# Nanobody variants against a bacterial PTS EIIA type-2 domain-containing protein

Target, a bacterial PTS EIIA type-2 domain-containing protein: MKIADFLSKDCIKIGLTSKSKKDVLEEMVDVLAAAGKIKDKKKVLEALMEREELGSTGIGQGVAIPHGKTDEVGEIVAAFGLSKDGVGFDTLDGDPVNIFFLLLAPHNASGIHLKSLAKISGLLKDKYFRKALSGCHKAEDVLGVISSEEKLKT

Starting nanobody, numbered sequentially along the chain: EVQLVESGGGLVQPGGSLRLSCAASGFTFEDRYMSWVRQAPGKGLEWIGRIHDFGLAQYNPSLKSLVTISRDNSKNTLYLQMNSLRAEDTATYYCATGGVGFGGNVLAYWGQGTTVTVSS

The two are predicted to dock like this:
């Protein structure tokens, strides 16, 4: 599976402005709603926050992979966001998060959901990939950087 | 009720290897990150590492070359593989999980522990 199969350019926001965990998740949910990917923003935000309550989805090095299961989506969908100033996200290393890769799946797609998260987190461990993402100025750049990284990892 | 039961401890010679298991029940295991912690006799708790629901593991830097954390969601089981064991690795080993932590450090549920003794 390729990340572009579930991340469209309309779900990429360069320049997140939120300052808190809940606000940044809501900002990303708004991106998904504006792209027509979800109907009920409140239910989606609740699913993401419920997962966060089980332990932060921040993986360190300025990265978080917020995720949740909800039947407000019929298939796996993703959003990507960059925050210049960073957001406190309760990460183990204590650093703010600048790179957000959000993933939603319906309950019947739990296996594919976890495999997608494992792939995304694996790519984001590479500091050069993170640096390339942080240097993007538009959504097409983000998709190009991701596609190039996936090709190198084949 | 949340239950965590460690097993696989015992006596092992220096340089040896051991795999510990933690059987989990009473919660949705695949949604939780899981942690390993140890306590040497007469010492404080030492965090070993944790593994995210999606399989990414993070380790105490001083231990990362000696341990591997894995999980099998189909069996609700957490694993700790330890290699090249030394006398200082003698400890009681606990699995744990938690809810929301300030910085991800709150471990609310703990197993009873399994004891590993490394001795000639």
């Amino acid at each position: 599976m390729k990340i572009a199969d579930f991340l469209s350019k309309d779900c990429i926001k360069i320049g997140l402005t939120s300052k808190s965990k809940k606000d940044v998740l809501e900002e990303m949910v708004d991106v998904l709603a504006a792209a027509g990917k979800i109907k009920d923003k409140k239910k989606v935000l609740e699913a993401l926050m419920e997962r966060e309550e089980l332990g932060s989805t921040g993986i360190g090095q300025g990265v978080a992979i917020p995720h949740g299961k909800t039947d407000e989506v019929g298939e796996i969908v993703a959003a990507f966001g960059l925050s210049k100033d960073g957001v406190g996200f309760d990460t183990l290393d204590g650093d703010p998060v600048n790179i957000f890769f959000l993933l939603l799946a319906p309950h019947n797609a739990s296996g594919i959901h976890l495999k997608s998260l494992a792939k995304i987190s694996g790519l984001l461990k590479d500091k050069y990939f993170r640096k390339a993402l942080s240097g993007c100025h538009k959504a097409e750049d983000v998709l190009g950087v991701i596609s190039s990284e996936e090709k190198l990892k084949t | 009720e949340v239950q965590l039961v460690e097993s696989g401890g015992g006596l092992v010679q220096p340089g040896g290897s051991l795999r510990l298991s933690c059987a989990a029940s009473g919660f949705t295991f695949e949604d939780r990150y899981m942690s390993w912690v140890r306590q040497a006799p007469g010492k404080g708790l030492e965090w070993i590492g944790r593994i995210h629901d999606f399989g990414l593991a993070q380790y105490n830097p001083s231990l990362k070359s000696l341990v591997t954390i894995s999980r099998d969601n189909s069996k609700n089981t957490l694993y700790l593989q330890m290699n090249s064991l030394r006398a200082e690795d003698t400890a009681t080993y606990y699995c744990a999980t938690g809810g929301v932590g300030f910085g991800g450090n709150v471990l609310a549920y703990w197993g009873q522990g399994t004891t590993v003794t490394v001795s000639s």

All structures and changes in binding described here come from computation, not from measurement.

## The CDR2 tip and the neighboring loops

Q: The binder's Phe54 rests against target Ile59, His67, Leu117 and Ser121, while its Gln58 hydrogen-bonds to the backbone of target Ile59 and touches Leu92. What does F54W/Q58Y do?

A: The variant is predicted to bind far more weakly than the starting nanobody, which remains the baseline. No reliable bound structure emerges. Tryptophan may be too large for the site, though the two swaps cannot be judged separately.

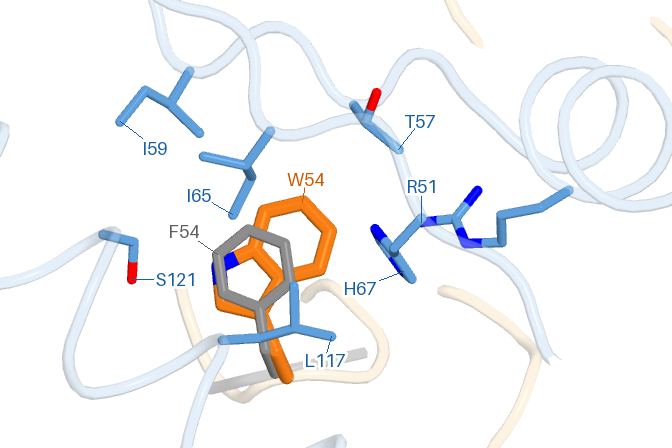
F54W, with the old side chain in gray, the new one in orange and target residues including Ile59, His67 and Leu117 in blue. Dashes in these pictures mark polar contacts in a single prediction; the text counts only contacts that most of the models share.

Q: In the binder, Asp31 forms a salt bridge with target Lys69, Tyr33 lies against target Leu54 and Gly55, and Gly104 has no lasting contact. How does D31G/Y33F/G104A fare?

A: Predicted binding is much weaker, and the nanobody cannot be placed with confidence. Removing the charge that pairs with target Lys69 is one plausible cause.

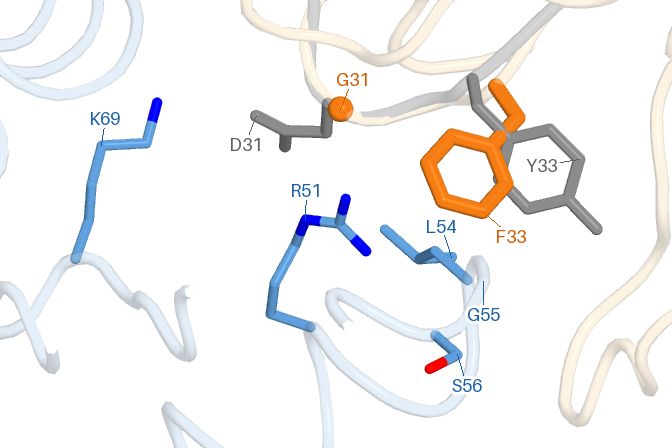
Y33F and D31G beside target Leu54, Gly55 and Lys69.

Q: In CDR3, Gly99 only grazes target Glu53, and the binder's Phe102 has no consistent partner. What follows from G99R/F102Y?

A: Binding is predicted to stay about the same, and neither swap is kept. Arg99 merely brushes target Glu53 and Leu54, and the new tyrosine finds no stable contact, so neither seems to add much.

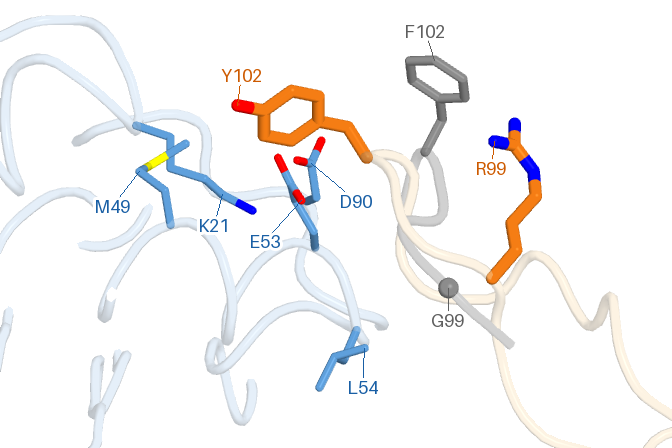
G99R and F102Y with target Lys21, Glu53, Leu54 and Asp90.

Q: The binder's Val100 lightly touches target Glu53 and Leu54. What happens when V100G removes its side chain?

A: The prediction is essentially unchanged, so the baseline keeps valine. Gly100 still skims target Glu53, and the side chain appears to contribute little here.

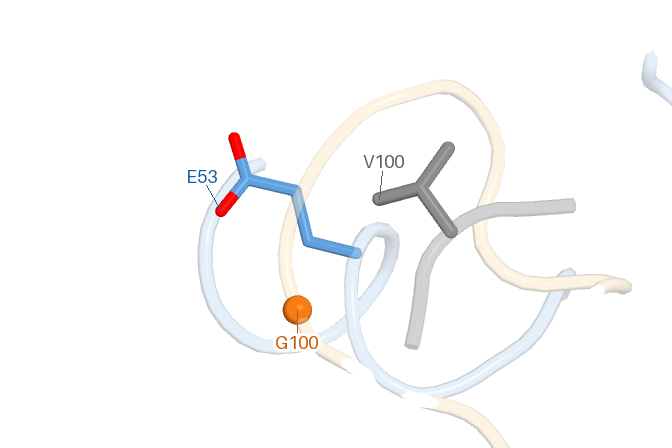
V100G near target Glu53, with the old binder overlaid on the new pose.

Q: F54Y adds a hydroxyl to the binder ring that sits against target Ile59, His67, Leu117 and Ser121. What is its effect?

A: This swap alone is predicted to make the nanobody bind far more weakly. There is no dependable pose to inspect, but the largely nonpolar site probably lacks either room or a hydrogen-bond partner for the hydroxyl. Burying an unpaired polar group is costly because it must give up its bonds to water.

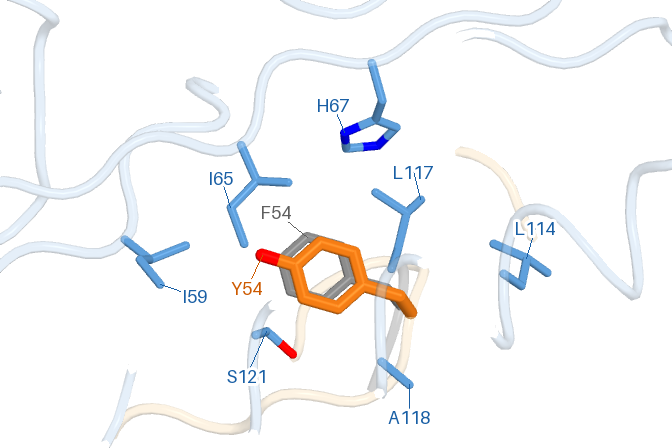
F54Y among target Ile59, Ile65, His67, Leu114, Leu117 and Ser121.

Q: The binder's Asp31 pairs with target Lys69, while its Gly103 makes no regular contact. Where does D31N/G103V lead?

A: It leads to much weaker predicted binding, with no convincing complex. Asparagine has roughly aspartate's shape without its charge, which again suggests that the salt bridge matters. Valine could also be restricting CDR3.

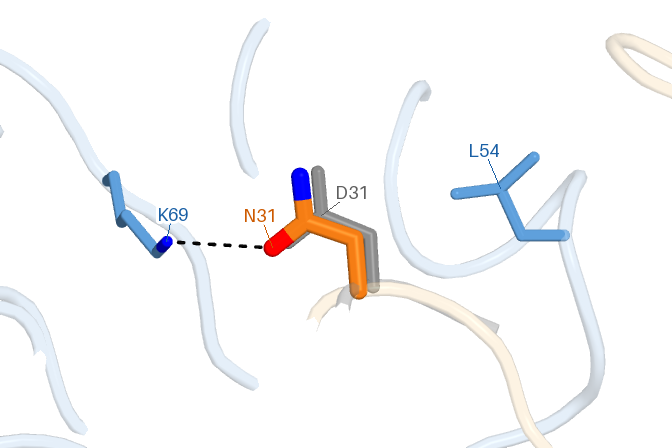
D31N next to target Leu54 and Lys69.

## Around target Leu92 and the stretch from Arg51 to Ile59

Q: The binder's Arg50 leans on target Leu92. How does R50I compare with the baseline?

A: It is predicted to bind more tightly and becomes the new baseline. Ile50 touches the same leucine. Arginine has no polar partner on the target in this setting, so a hydrocarbon side chain may provide the packing without the cost of partly burying a charge.

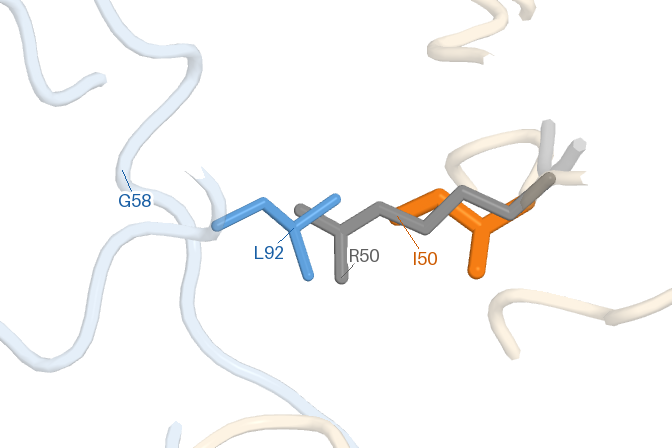
R50I beside target Gly58 and Leu92.

Q: The binder's Tyr33 covers target Leu54 and Gly55, and its Gly98 has no persistent contact. What comes of Y33T/G98P?

A: The variant is predicted to bind far more tightly, and both swaps enter the baseline. Thr33 stays against target Gly55, hydrogen-bonds to target Arg51 and pairs backbone to backbone with target Leu54, which the new proline also touches. Elsewhere, the backbones of binder Asp31 and Phe102 bond to target Arg51 and Glu53, respectively, and binder Asn105 meets target Asp90.

The smaller threonine may let the backbones approach while proline stiffens CDR3, but neither swap can be credited alone.

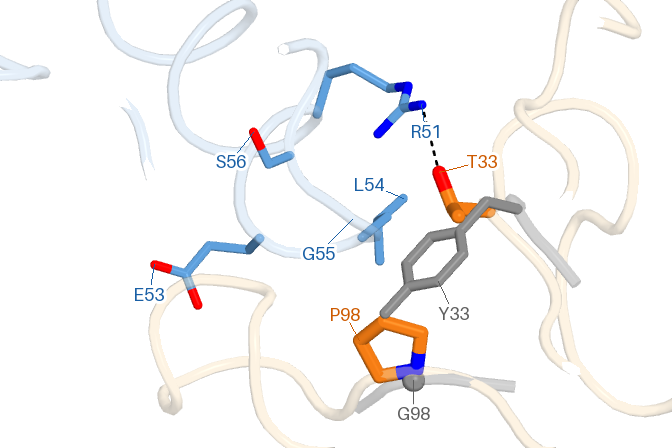
Y33T and G98P with target Arg51, Glu53, Leu54 and Gly55.

Q: The backbones of binder Phe102 and Gly103 now hydrogen-bond to target Glu53. What does F102P/G103L change?

A: Predicted binding weakens, and the baseline stands. Neither new residue holds a contact, binder Gly101 loses its backbone bond to target Glu53, and binder Asn105 leaves target Asp90. Proline has no backbone NH, and leucine allows fewer conformations than glycine, so the pair probably reshapes the loop.

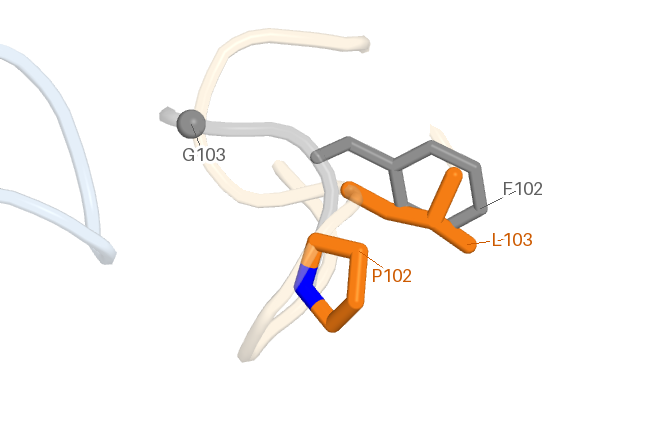
G103L and F102P, with the old binder overlaid on the new pose and no target residue near enough to show.

Q: The binder's His52 presses against target Thr57 and Ile59, while its Val100 grazes target Glu53 and Leu54. How does H52L/V100G turn out?

A: Tighter binding is predicted, and both swaps are carried forward. Leu52 only brushes target Arg51, Ser56, Thr57 and Ile59, and the new glycine has no firm contact. Binder Phe54 loses its packing with target Ile59 and Ile65, as does binder Leu56 with target Lys125.

These contacts do not explain the gain. The earlier neutral result for V100G points toward H52L, although that comparison uses a different baseline.

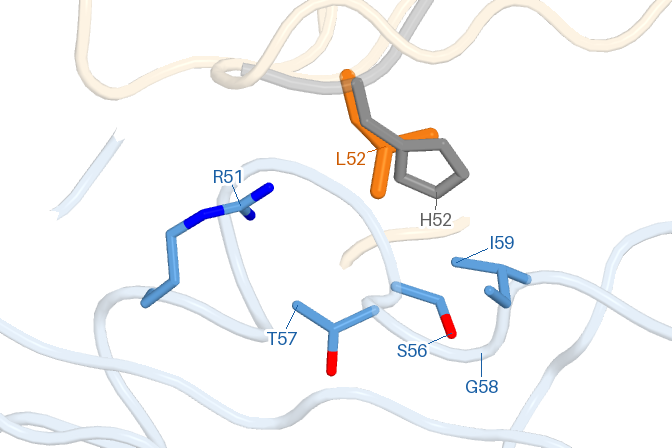
H52L near target Arg51, Ser56, Thr57 and Ile59.

Q: Binder Ile50 touches target Leu92, and binder Asn105 touches target Asp90. What is the result of I50Y/N105R?

A: The variant is predicted to bind more weakly and is set aside. Tyr50 keeps the leucine contact and bonds to the backbone of target Gly58, binder Arg105 forms a salt bridge with target Asp90, and binder Leu52 settles against target Thr57. However, binder Gln58 loses its packing against target Ile59 and Leu92. The new polar bonds may not repay that loss.

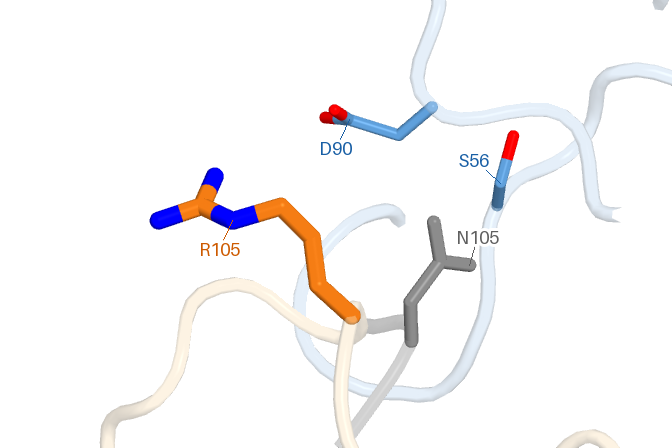
N105R beside target Ser56 and Asp90.

Q: In the binder, Ile50 lies against target Leu92, Phe102 now only skims target Glu53, and Val106 has no regular partner. How does I50R/F102G/V106E perform?

A: It is predicted to bind more tightly and takes over as the baseline. Arg50 now hydrogen-bonds to the backbone of target Ser56, while binder Gly102 and Glu106 make no sustained contact. Binder Phe54 reaches target Leu114, binder Gly100 pairs backbone to backbone with target Glu53, and the backbone of binder Gly103 bonds to target Lys21.

Arginine has a polar partner that it lacks in the starting nanobody, so its value may depend on its surroundings. The other two swaps could also account for the gain.

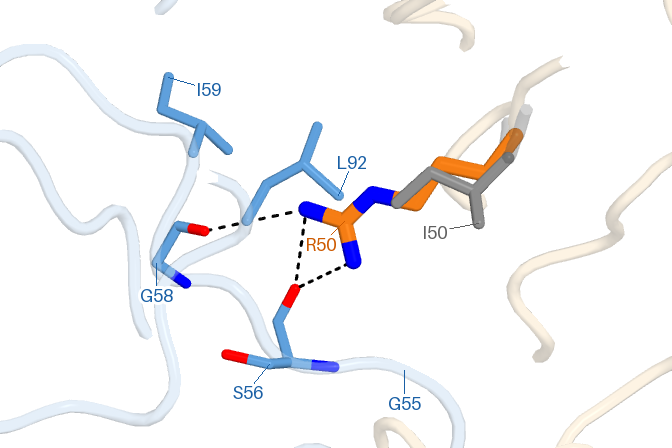
I50R with target Ser56, Gly58, Ile59 and Leu92.

## CDR2 side chains and the CDR3 backbone

Q: Binder Leu52 sits loosely by target Arg51, Ser56, Thr57 and Ile59, and the backbone of binder Gly103 bonds to target Lys21. What does L52E/G103I do?

A: Predicted binding falls steeply, leaving the baseline in place. Glu52 gains a salt bridge with target Arg51, but the bond to target Lys21 disappears. Binder Thr33 loses a hydrogen bond to the backbone of target Leu54 and its contact with Gly55, and binder Asp53 parts from target Leu114. The charge or the bulkier loop residue may shift the fit, costing more than the salt bridge returns.

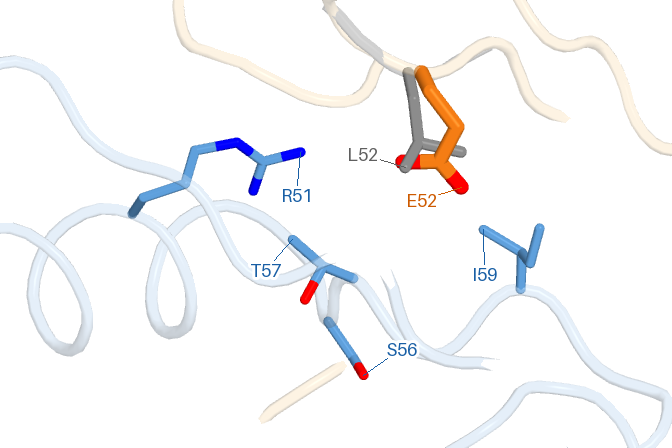
L52E among target Arg51, Ser56, Thr57 and Ile59.

Q: Binder Gln58 bonds to the backbone of target Ile59 and nestles against Ile59 and Leu92, while binder Gly101 has no stable contact. What about Q58Y/G101Y?

A: This variant is predicted to bind much more weakly and is not kept. Tyr58 preserves glutamine's contacts, and the backbone of binder Tyr101 bonds to target Glu53, while binder Phe54 loses touch with target Leu114. These modest changes do not explain so large a drop.

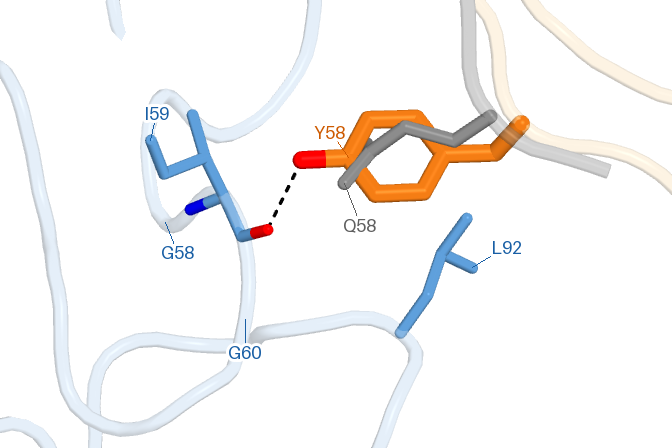
Q58Y beside target Gly58, Ile59, Gly60 and Leu92.

Q: Binder Leu52 brushes target Arg51, Ser56, Thr57 and Ile59, and binder Pro98 rests on target Leu54. How does L52V/P98N compare?

A: Weaker binding is predicted, so the baseline holds. Val52 grazes only target Arg51, binder Asn98 still touches target Leu54, and binder Gly104 gains a backbone-to-backbone bond with target Ser56. Binder Thr33, however, loses its bond to target Arg51, and binder Phe54 leaves target Leu114. A shorter side chain at 52 or a less rigid backbone at 98 may loosen these contacts.

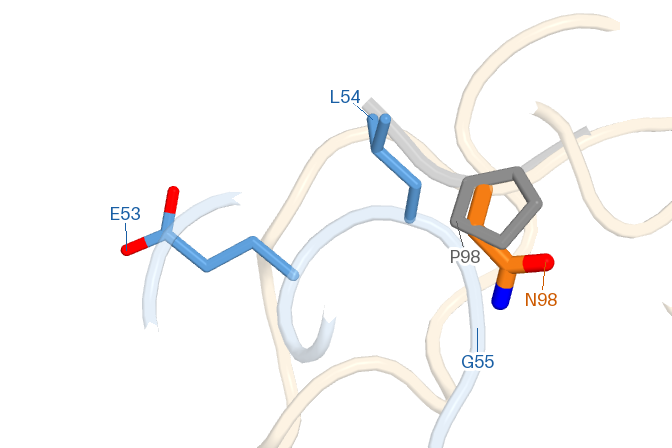
P98N near target Glu53, Leu54 and Gly55.

Q: Binder Asp53 forms a salt bridge with target Arg51, hydrogen-bonds to His67 and lies against His67 and Leu114. Binder Phe54 contacts target His67, Leu114, Leu117 and Ser121, and the backbone of binder Gly103 bonds to target Lys21. What follows from D53Y/F54E/G103H?

A: The nanobody is predicted to bind far more weakly, with no trustworthy pose, and the swaps are dropped. The likely problem is mismatched chemistry: an aromatic ring replaces the acid beside target Arg51, and an acid replaces the ring in a nonpolar site. The histidine may contribute too.

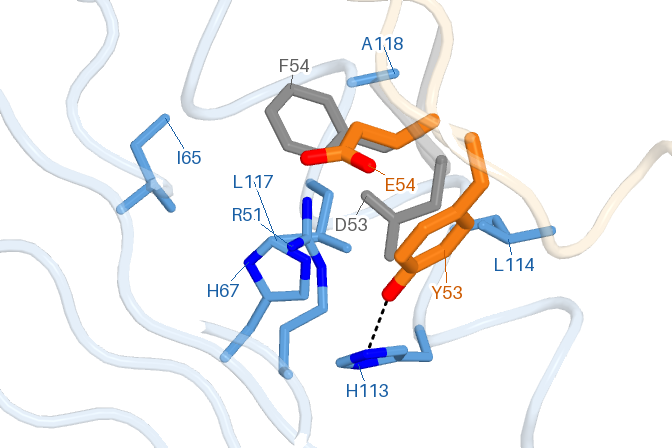
F54E and D53Y with target Arg51, His67, Leu114 and Leu117.

## The whole interface

The best variant overall carries Y33T/H52L/G98P/V100G/F102G/V106E, with arginine at position 50 as in the starting nanobody. It is predicted to bind far more tightly than the start, and its modelled interface is confident.

Its sequence: EVQLVESGGGLVQPGGSLRLSCAASGFTFEDRTMSWVRQAPGKGLEWIGRILDFGLAQYNPSLKSLVTISRDNSKNTLYLQMNSLRAEDTATYYCATPGGGGGGNELAYWGQGTTVTVSS

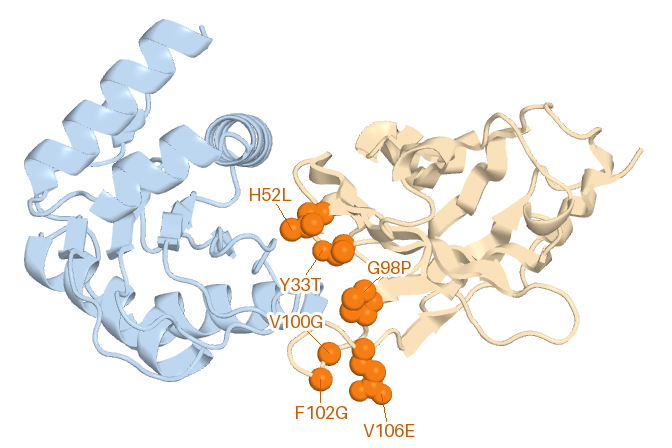
The final complex, with the target in pale blue, the binder in pale orange and side chains that differ from the start as orange spheres.

Against this target, the predictions favor phenylalanine at binder position 54, facing target His67, Leu114, Leu117 and Ser121. They also favor keeping acids opposite the basic residues: binder Asp53 at target Arg51, and binder Glu30 and Asp31 at target Lys69, although Glu30 is never varied. Along target Arg51 to Gly55, the preferred combination is a small, hydrogen-bonding threonine at 33 with a rigid proline at 98.

Binder Trp47, Leu56 and Gln58 together cover target Ile59 and Leu92. Nearby, the favored variants have leucine at 52 and, depending on context, isoleucine or arginine at 50. A glycine-rich CDR3 offers its backbone to target Glu53 and Lys21.

The clearest swap to avoid is tyrosine at 54. The predictions also disfavor variants that put tryptophan or glutamate there, remove the acid at 31 or 53, put glutamate or valine at 52, place tyrosine at 50 or 58, or replace binder Gly103, though each of these occurs only alongside other swaps. An added salt bridge does not appear to pay when established packing and hydrogen bonds are lost with it.